Engineer: What surface does the binder cover? The target is a transcriptional repressor from the Patescibacteria group, possibly just one domain of it.

Target sequence: MILDKKKVEQNRKSTRLTAQKKTILASIRRFWPIHPTPQMVFRSVKKKIPNISLGTVYRNVNSLRVSGYIEEITIPDEPSRLDSRVDDHFHFRCEHCGEIADVENPKLIRLAKQTLKEKGYLAMRSNLMYSGLCQKCRKNKASVAIECCAHGKMKTELPRLKKNCQLCNFEEECSYHTIK

Starting binder, a 70-residue minibinder: NRLLRQMVRNFRRQLRYYQRLARSGRLSAAQRARYRREVRLEIGDIASVGNSRPFRRLRRAYARVARALQ

Predicted complex (target, then binder):
């Protein structure tokens, strides 16, 4: 019996991803450009696999991350988010709506890596994230009045920003500060 | 085990987020109703994992947040 080397290789790769893992991975990818939590993935996958447990989802998510199919976005004091993209890019988190956006700037990525290399570091992974207000939340007429302190102190009250916030110090009047 | 610890950590982080929302005092009635529903879904998810002490504590804490969002 003669085995096709490419067919055997593809079968081994397909066997490494169980049906549950494939379903979970597909769910994470379908969320794009939204970055879901494991709980959001669980609720989505449960529609397709009604008897799946949250523990099974966590186990498979961890396996997919270790195998390089997804990345984890760590947010201080919030649940981690899952990223179906594994290439270097940046994130922006809106403190009002909680959404995470991908930010594309190859020049910025190259500059950051070069800077670290000049300091003698090897940049292997990035988790660069800025937080603030997304364009939609800055302009939303129905938004709750938001206060923030831009002078180097983070407020623990969300989605609230200070009326005299320096977050928009380059724009004295923003949509959130004019809603009183 | 480590999976359970990971789940507890994520639920605790999410709890802190909902606690901050509940304390903000700036939520509309629609937002309060939305977040109350989300918190109740999380209680169900926690219950689906099991009834060990960390998850019992989480359910009670989430229930308190749901009441604060009424």
């Amino acid at each position: 019996m003669i085995l096709d080397k490419k067919k055997v290789e593809q079968n081994r790769k397909s066997t490494r991803l169980t049906a549950q893992k494939k379903t979970i991975l597909a769910s994470i990818r379908r969320f794009w450009p939204i970055h879901p939590t494991p709980q959001m993935v669980f609720r989505s996958v449960k529609k397709k696999i009604p008897n799946i447990s949250l523990g099974t989802v966590y186990r498979n998510v961890n396996s997919l991350r270790v195998s390089g199919y997804i990345e984890e976005i760590t947010i201080p004091d919030e649940p981690s988010r899952l990223d179906s993209r594994v290439d270097d890019h940046f994130h922006f988190r809106c403190e009002h709506c909680g959404e995470i956006a991908d930010v594309e700037n190859p020049k910025l990525i190259r500059l950051a890596k070069q800077t670290l290399k000049e300091k003698g570091y090897l940049a292997m992974r990035s988790n660069l994230m800025y937080s603030g207000l997304c364009q939609k939340c800055r302009k939303n007429k129905a938004s709750v009045a938001i206060e923030c302190c831009a002078h180097g102190k983070m407020k623990t009250e969300l989605p609230r920003l200070k009326k005299n916030c320096q977050l928009c110090n380059f724009e004295e009047e923003c949509s959130y500060h004019t809603i009183k | 085990n480590r999976l359970l610890r990971q789940m507890v950590r994520n639920f605790r982080r999410q709890l802190r987020y909902y606690q901050r929302l509940a304390r903000s005092g700036r939520l509309s009635a629609a937002q309060r109703a939305r977040y109350r529903r989300e918190v109740r879904l999380e209680i169900g998810d926690i219950a689906s994992v099991g009834n060990s002490r960390p998850f019992r504590r989480l359910r009670r804490a989430y229930a308190r947040v749901a009441r604060a969002l009424q």

Analyst: It covers a helical face of the target, including Q39, R43, L54 and Y58, and the loop from D77 to P79. The binder's first two helices make the contacts. All structures and outcomes here are computed from structure predictions, and none is measured.

Engineer: The first trial is M7V+R13L. In the binder's first helix, M7 rests on the target's L54, G55 and Y58, and R13 lies along its D77 to P79 loop.

Analyst: The pair is predicted to impair binding, and the variant cannot be placed reliably. Valine may be too short for methionine's patch, and leucine brings no charge to an acidic loop. Either could be responsible.

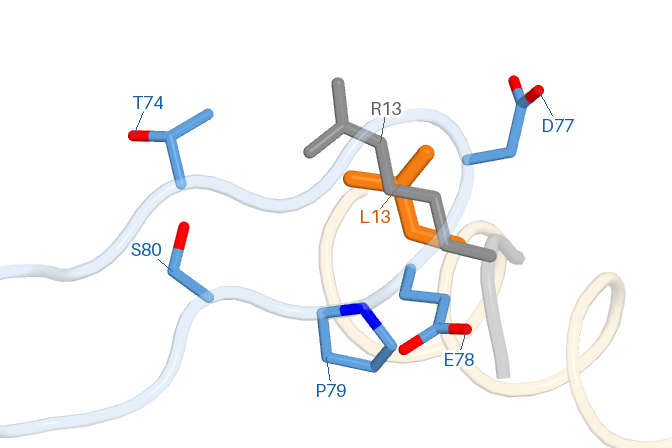
R13L near target T74 and D77 to S80, with the old side chain gray, the new one orange and target residues blue. The close-ups each come from a single predicted structure, whose polar contacts are dashed; only those that persist from model to model count as bonds in the text.

Engineer: What about S28A+L41M? S28, in a binder loop, has no steady contact, while L41 in the second helix leans on target R43.

Analyst: It scores level with the parent sequence, the best design so far, which stays. A28 makes no steady contact either, and M41 still meets R43, so both hydrophobic side chains seem to suit that spot.

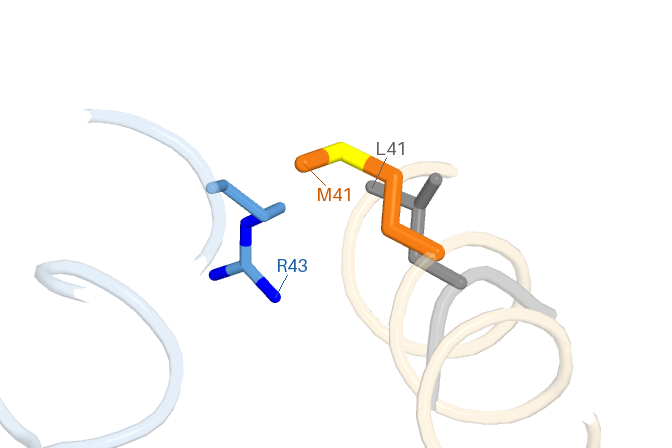
L41M beside target R43.

Engineer: And M7H+N10Y? M7 covers the target's L54, G55 and Y58, and N10 lies against Y58 and hydrogen-bonds to it.

Analyst: This is expected to hurt, and the binder's position becomes uncertain. Histidine may be too polar for that patch, or tyrosine too bulky beside Y58.

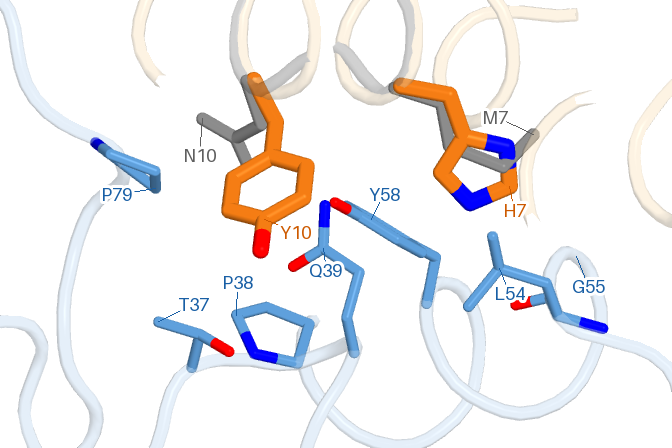
M7H+N10Y laid onto the parent's pose, near target Q39, L54, G55 and Y58.

Engineer: How does Q14S+V39A fare? Q14 in the first helix touches target P79, and the binder's V39 in the second has no steady partner.

Analyst: It scores above the parent sequence and replaces it. S14 still touches P79, A39 stays out of contact, and the binder's D45 gains contact with target Q39. Smaller side chains might let the helices settle differently, but the contacts don't clearly explain the gain.

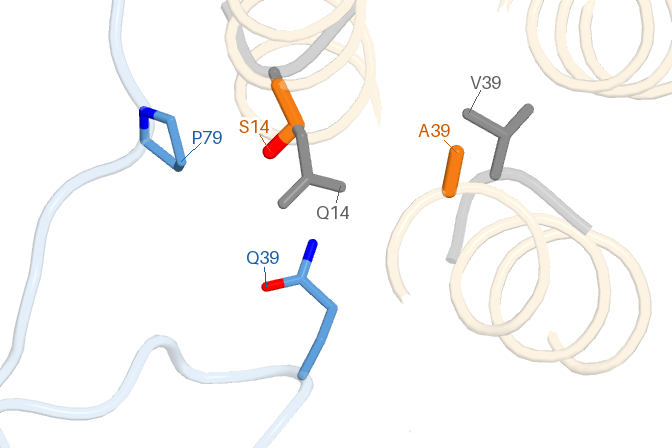
Q14S+V39A with target Q39 and P79.

Engineer: Take F11M+E42K. F11 sits against the target's Q39 and L54, while the binder's E42 now only grazes Q39.

Analyst: The score falls far below the parent's, with no dependable placement. Methionine gives up a broad, rigid ring, and lysine puts positive charge near target R43. Both are plausible costs.

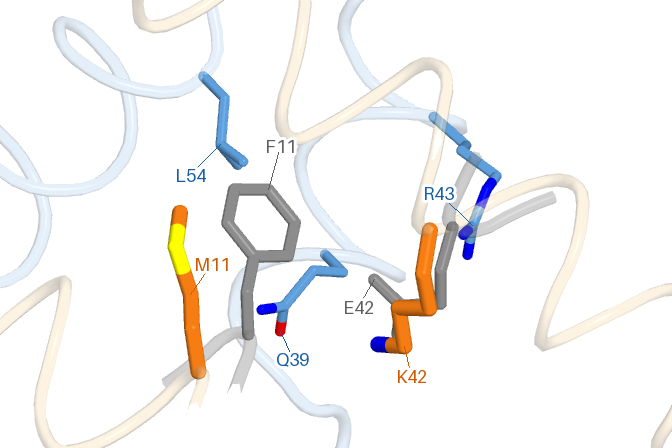
F11M+E42K near target Q39, R43 and L54.

Engineer: What happens with Y17R+R20S? In the first helix, Y17 rests on target E78. R20 forms a salt bridge with E78, though it is also near the target's like-charged R93.

Analyst: That is predicted to impair binding severely, leaving the arrangement unresolved. Losing both the ring and the original salt bridge probably loosens the hold on this loop, and the new arginine does not appear to compensate.

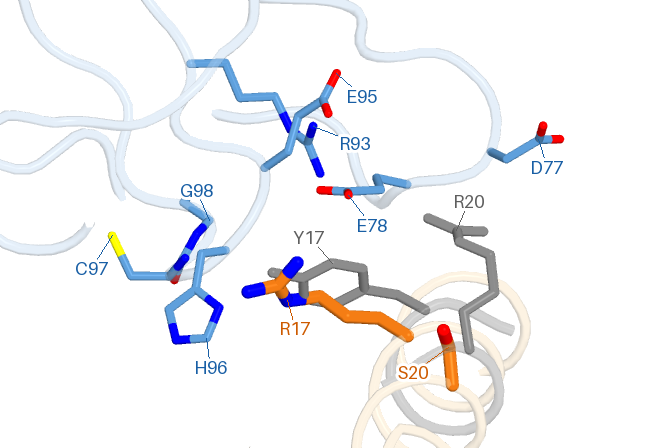
Y17R+R20S near target D77, E78, R93 and E95 to G98.

Engineer: And R13E+R34F? R13 contacts the target's E78 and P79, and R34, in the second helix, brushes its C97 and E99.

Analyst: This is expected to hurt badly, and no trustworthy complex emerges. Each substitution removes a positive charge near acidic target residues, and E13 may be actively repelled by D77 and E78.

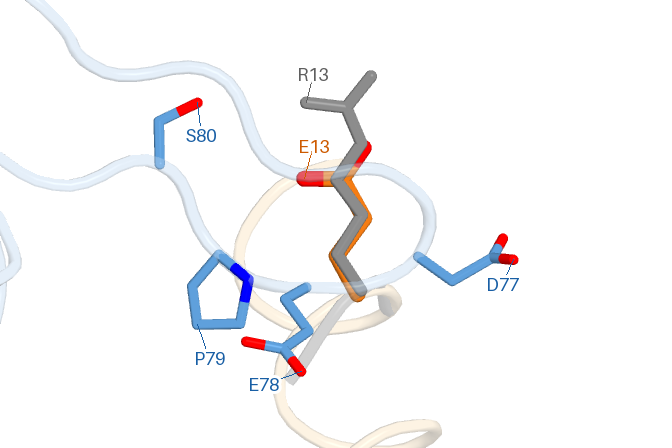
R13E beside target D77, E78, P79 and S80.

Engineer: Consider Y35E+D45N in the second helix. Y35 hydrogen-bonds to the target backbone at H96 and C97. D45 touches the target's Q39 and makes a salt bridge with its R43.

Analyst: It scores far below the parent sequence, with the docking uncertain. Asparagine keeps aspartate's size but cannot form the salt bridge, while glutamate lacks tyrosine's reach and hydrogen-bond donor. Their shares of the loss are unknown.

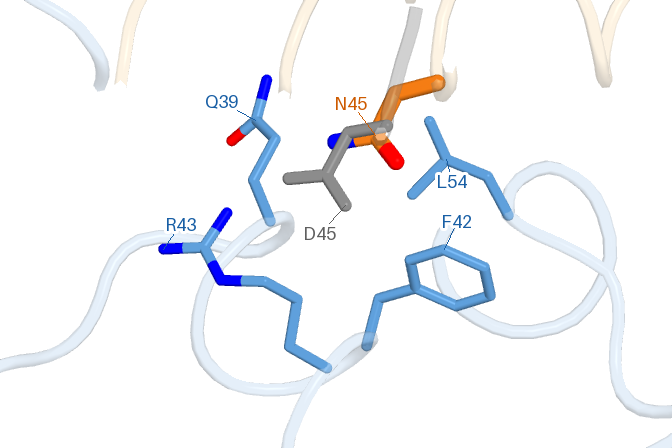
D45N near target Q39, F42, R43 and L54.

Engineer: What of L21H+V49I? L21 in the first helix just reaches target H96, and V49 in the second sits on target L54.

Analyst: The pair is predicted to impair binding. H21 has no steady contact, while I49 stays on L54. Such small contact changes leave the drop largely unexplained.

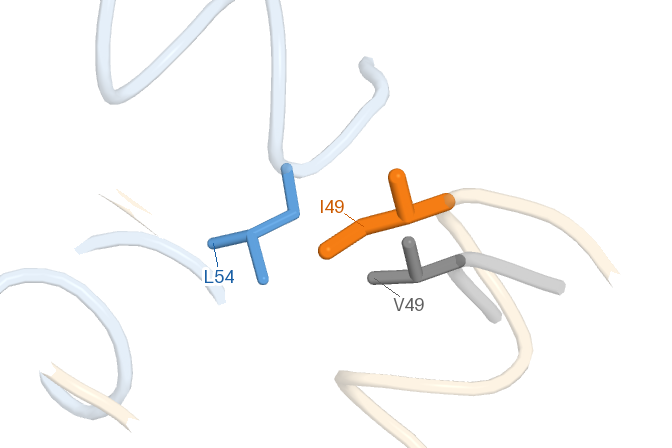
V49I beside target L54.

Engineer: How about Q6L+R26E? Q6 lies on the target's Y58 and hydrogen-bonds to its N62. R26, in a binder loop, rests on target I146.

Analyst: The score drops sharply, and the binding geometry becomes unclear. Leucine's side chain cannot make that hydrogen bond, and glutamate is shorter than arginine and opposite in charge, so either end of the interface could suffer.

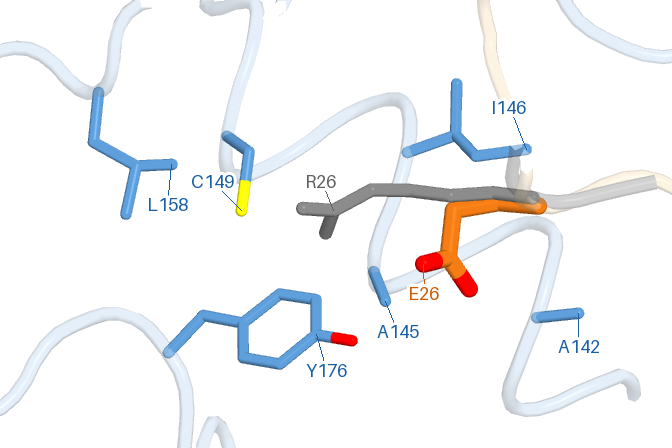
R26E laid onto the parent's pose, near target A142, A145 and I146.

Engineer: And N10F+R13K? N10 has its hydrogen bond to target Y58, and R13 lies against the target's E78 and P79.

Analyst: This is expected to hurt greatly, and the binder finds no reliable position. Lysine preserves the charge, which points suspicion at phenylalanine. Both aromatics tried at position 10 accompany losses, suggesting crowding, though neither comes alone.

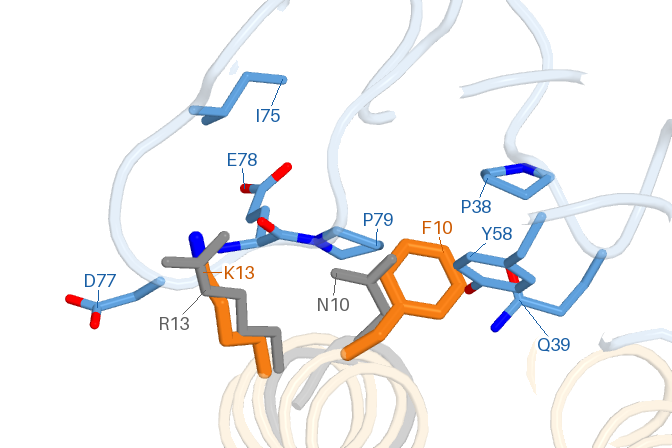
N10F+R13K laid onto the parent's pose, near target Y58 and D77 to P79.

Engineer: What does Y17W+E42L do? Y17 rests on target E78, and the binder's E42 makes only glancing contact with target Q39.

Analyst: It is predicted to improve binding and becomes the parent sequence. W17 spans the target's E78, P79, C97 and G98, and L42 settles against Q39, although the binder's D45 loses its contact there. The larger ring bridging two target segments is a likely benefit, but leucine may contribute too.

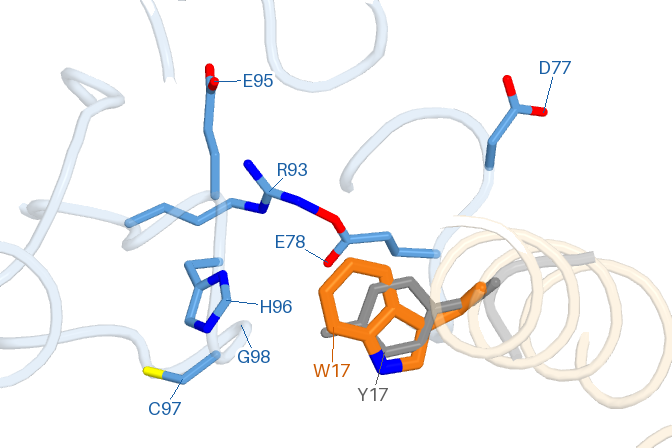
Y17W near target D77, E78, R93 and E95 to G98.

Engineer: What about L21K+Q31L? L21 skims target H96, and Q31 in the second helix skims the target's H96 and N140.

Analyst: This scores far above the parent sequence, and both substitutions carry forward. K21 lies along the target's H96, hydrogen-bonds to the backbone of E95 and H96, and forms a salt bridge with E147. L31 nestles against H96 and C97. The binder's R13 also gains contacts with target D77 and S80, and its R34 bonds to the C97 backbone. Lysine's long, charged arm probably reaches partners that leucine and histidine cannot, while L31 adds nonpolar contact, so the credit stays with the pair.

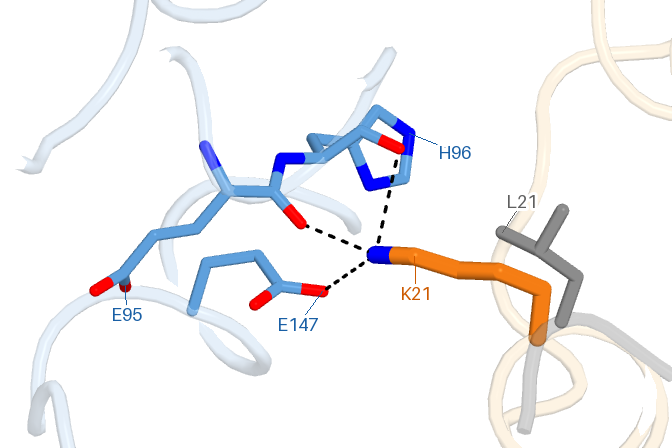
L21K with target E95, H96 and E147.

Engineer: Take N10Q+R13G. N10 bonds to target Y58. R13 now lies on the target's D77 and E78, hydrogen-bonding to S80 and the E78 backbone.

Analyst: Predicted binding is about unchanged, so the parent sequence stays. Q10 keeps the Y58 bond and adds one to target E72, while G13 hardly reaches the loop. The binder's K21 loses its salt bridge, and R26 its contact with target A142. Either the new bond offsets these losses or they matter little.

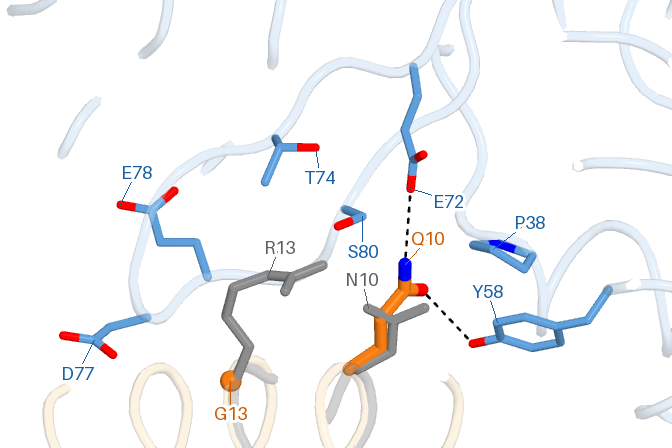
N10Q+R13G near target Y58, E72, D77, E78 and S80.

Engineer: And N10Q+R57E? N10 has that same Y58 bond, and R57, in the binder's third helix, has no steady contact.

Analyst: It scores about the same and is not kept. Q10 still touches target Y58 but hydrogen-bonds to S80, and E57 stays off the interface. The binder's R13 trades contacts with target D77, E78 and S80 for a bond to the I75 backbone. The polar contacts here appear interchangeable.

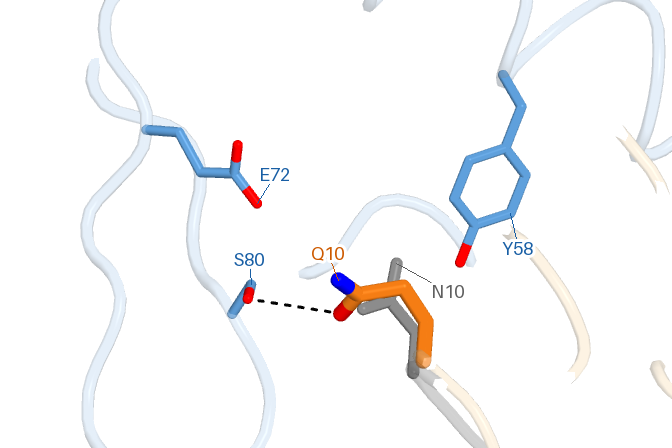
N10Q with target Y58, E72 and S80.

Engineer: How does R13G+Y35H compare? R13 engages the target's D77, E78 and S80, while Y35 rests on its C97 and bonds to the H96 and C97 backbone.

Analyst: It is expected to make little difference, and the parent sequence stands. G13 and H35 only brush the target, and the binder's R34 loses its backbone bond. Possibly in compensation, the binder's N10 bonds to target S80 and its E38 pairs with target R43. With glycine tolerated twice, R13 looks dispensable in this parent, so the earlier losses at position 13 may reflect the accompanying substitutions, ill-suited replacements or a less secure interface.

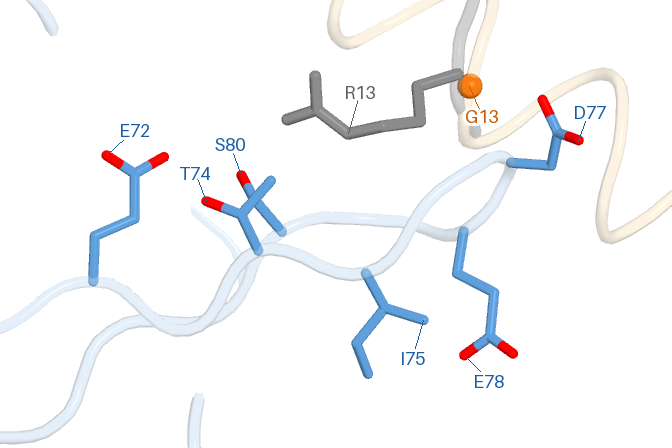
R13G near target E72, T74, I75, D77, E78 and S80.

Engineer: Which design is best overall, and what does this target want?

Analyst: The best carries Q14S+Y17W+L21K+Q31L+V39A+E42L. It scores far above the start, with a confidently predicted interface.

Final binder: NRLLRQMVRNFRRSLRWYQRKARSGRLSAALRARYRREARLLIGDIASVGNSRPFRRLRRAYARVARALQ

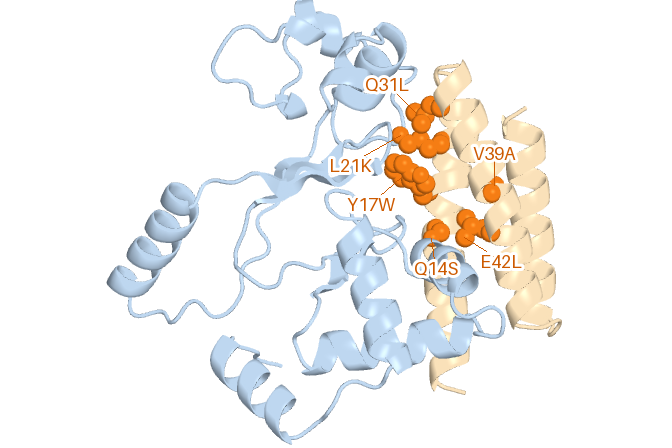
The final complex, with the target pale blue, the binder pale orange and side chains that differ from the start as orange spheres.

Analyst: The predictions favor hydrophobic cover for the target's L54 to Y58 patch, from the binder's L3, M7, F11 and V49, with polar Q6 and an amide at position 10 alongside. Around target Q39 and R43, they favor nonpolar binder residues at 41 and 42 and an acid at 45.

Across the target's acidic loop and its E95 to G98 stretch, they favor a small residue at binder position 14, tryptophan at 17, lysine at 21 and leucine at 31, supported by R16, R20, R26 and R34. Positions 13 and 35 have some latitude in the final design.

They argue against aromatics at binder position 10, valine or histidine at 7, lysine at 42, glutamate at 13, 26 or 35, and losing the charge at 45. Every trial pairs two substitutions, so these single-position preferences remain inferences.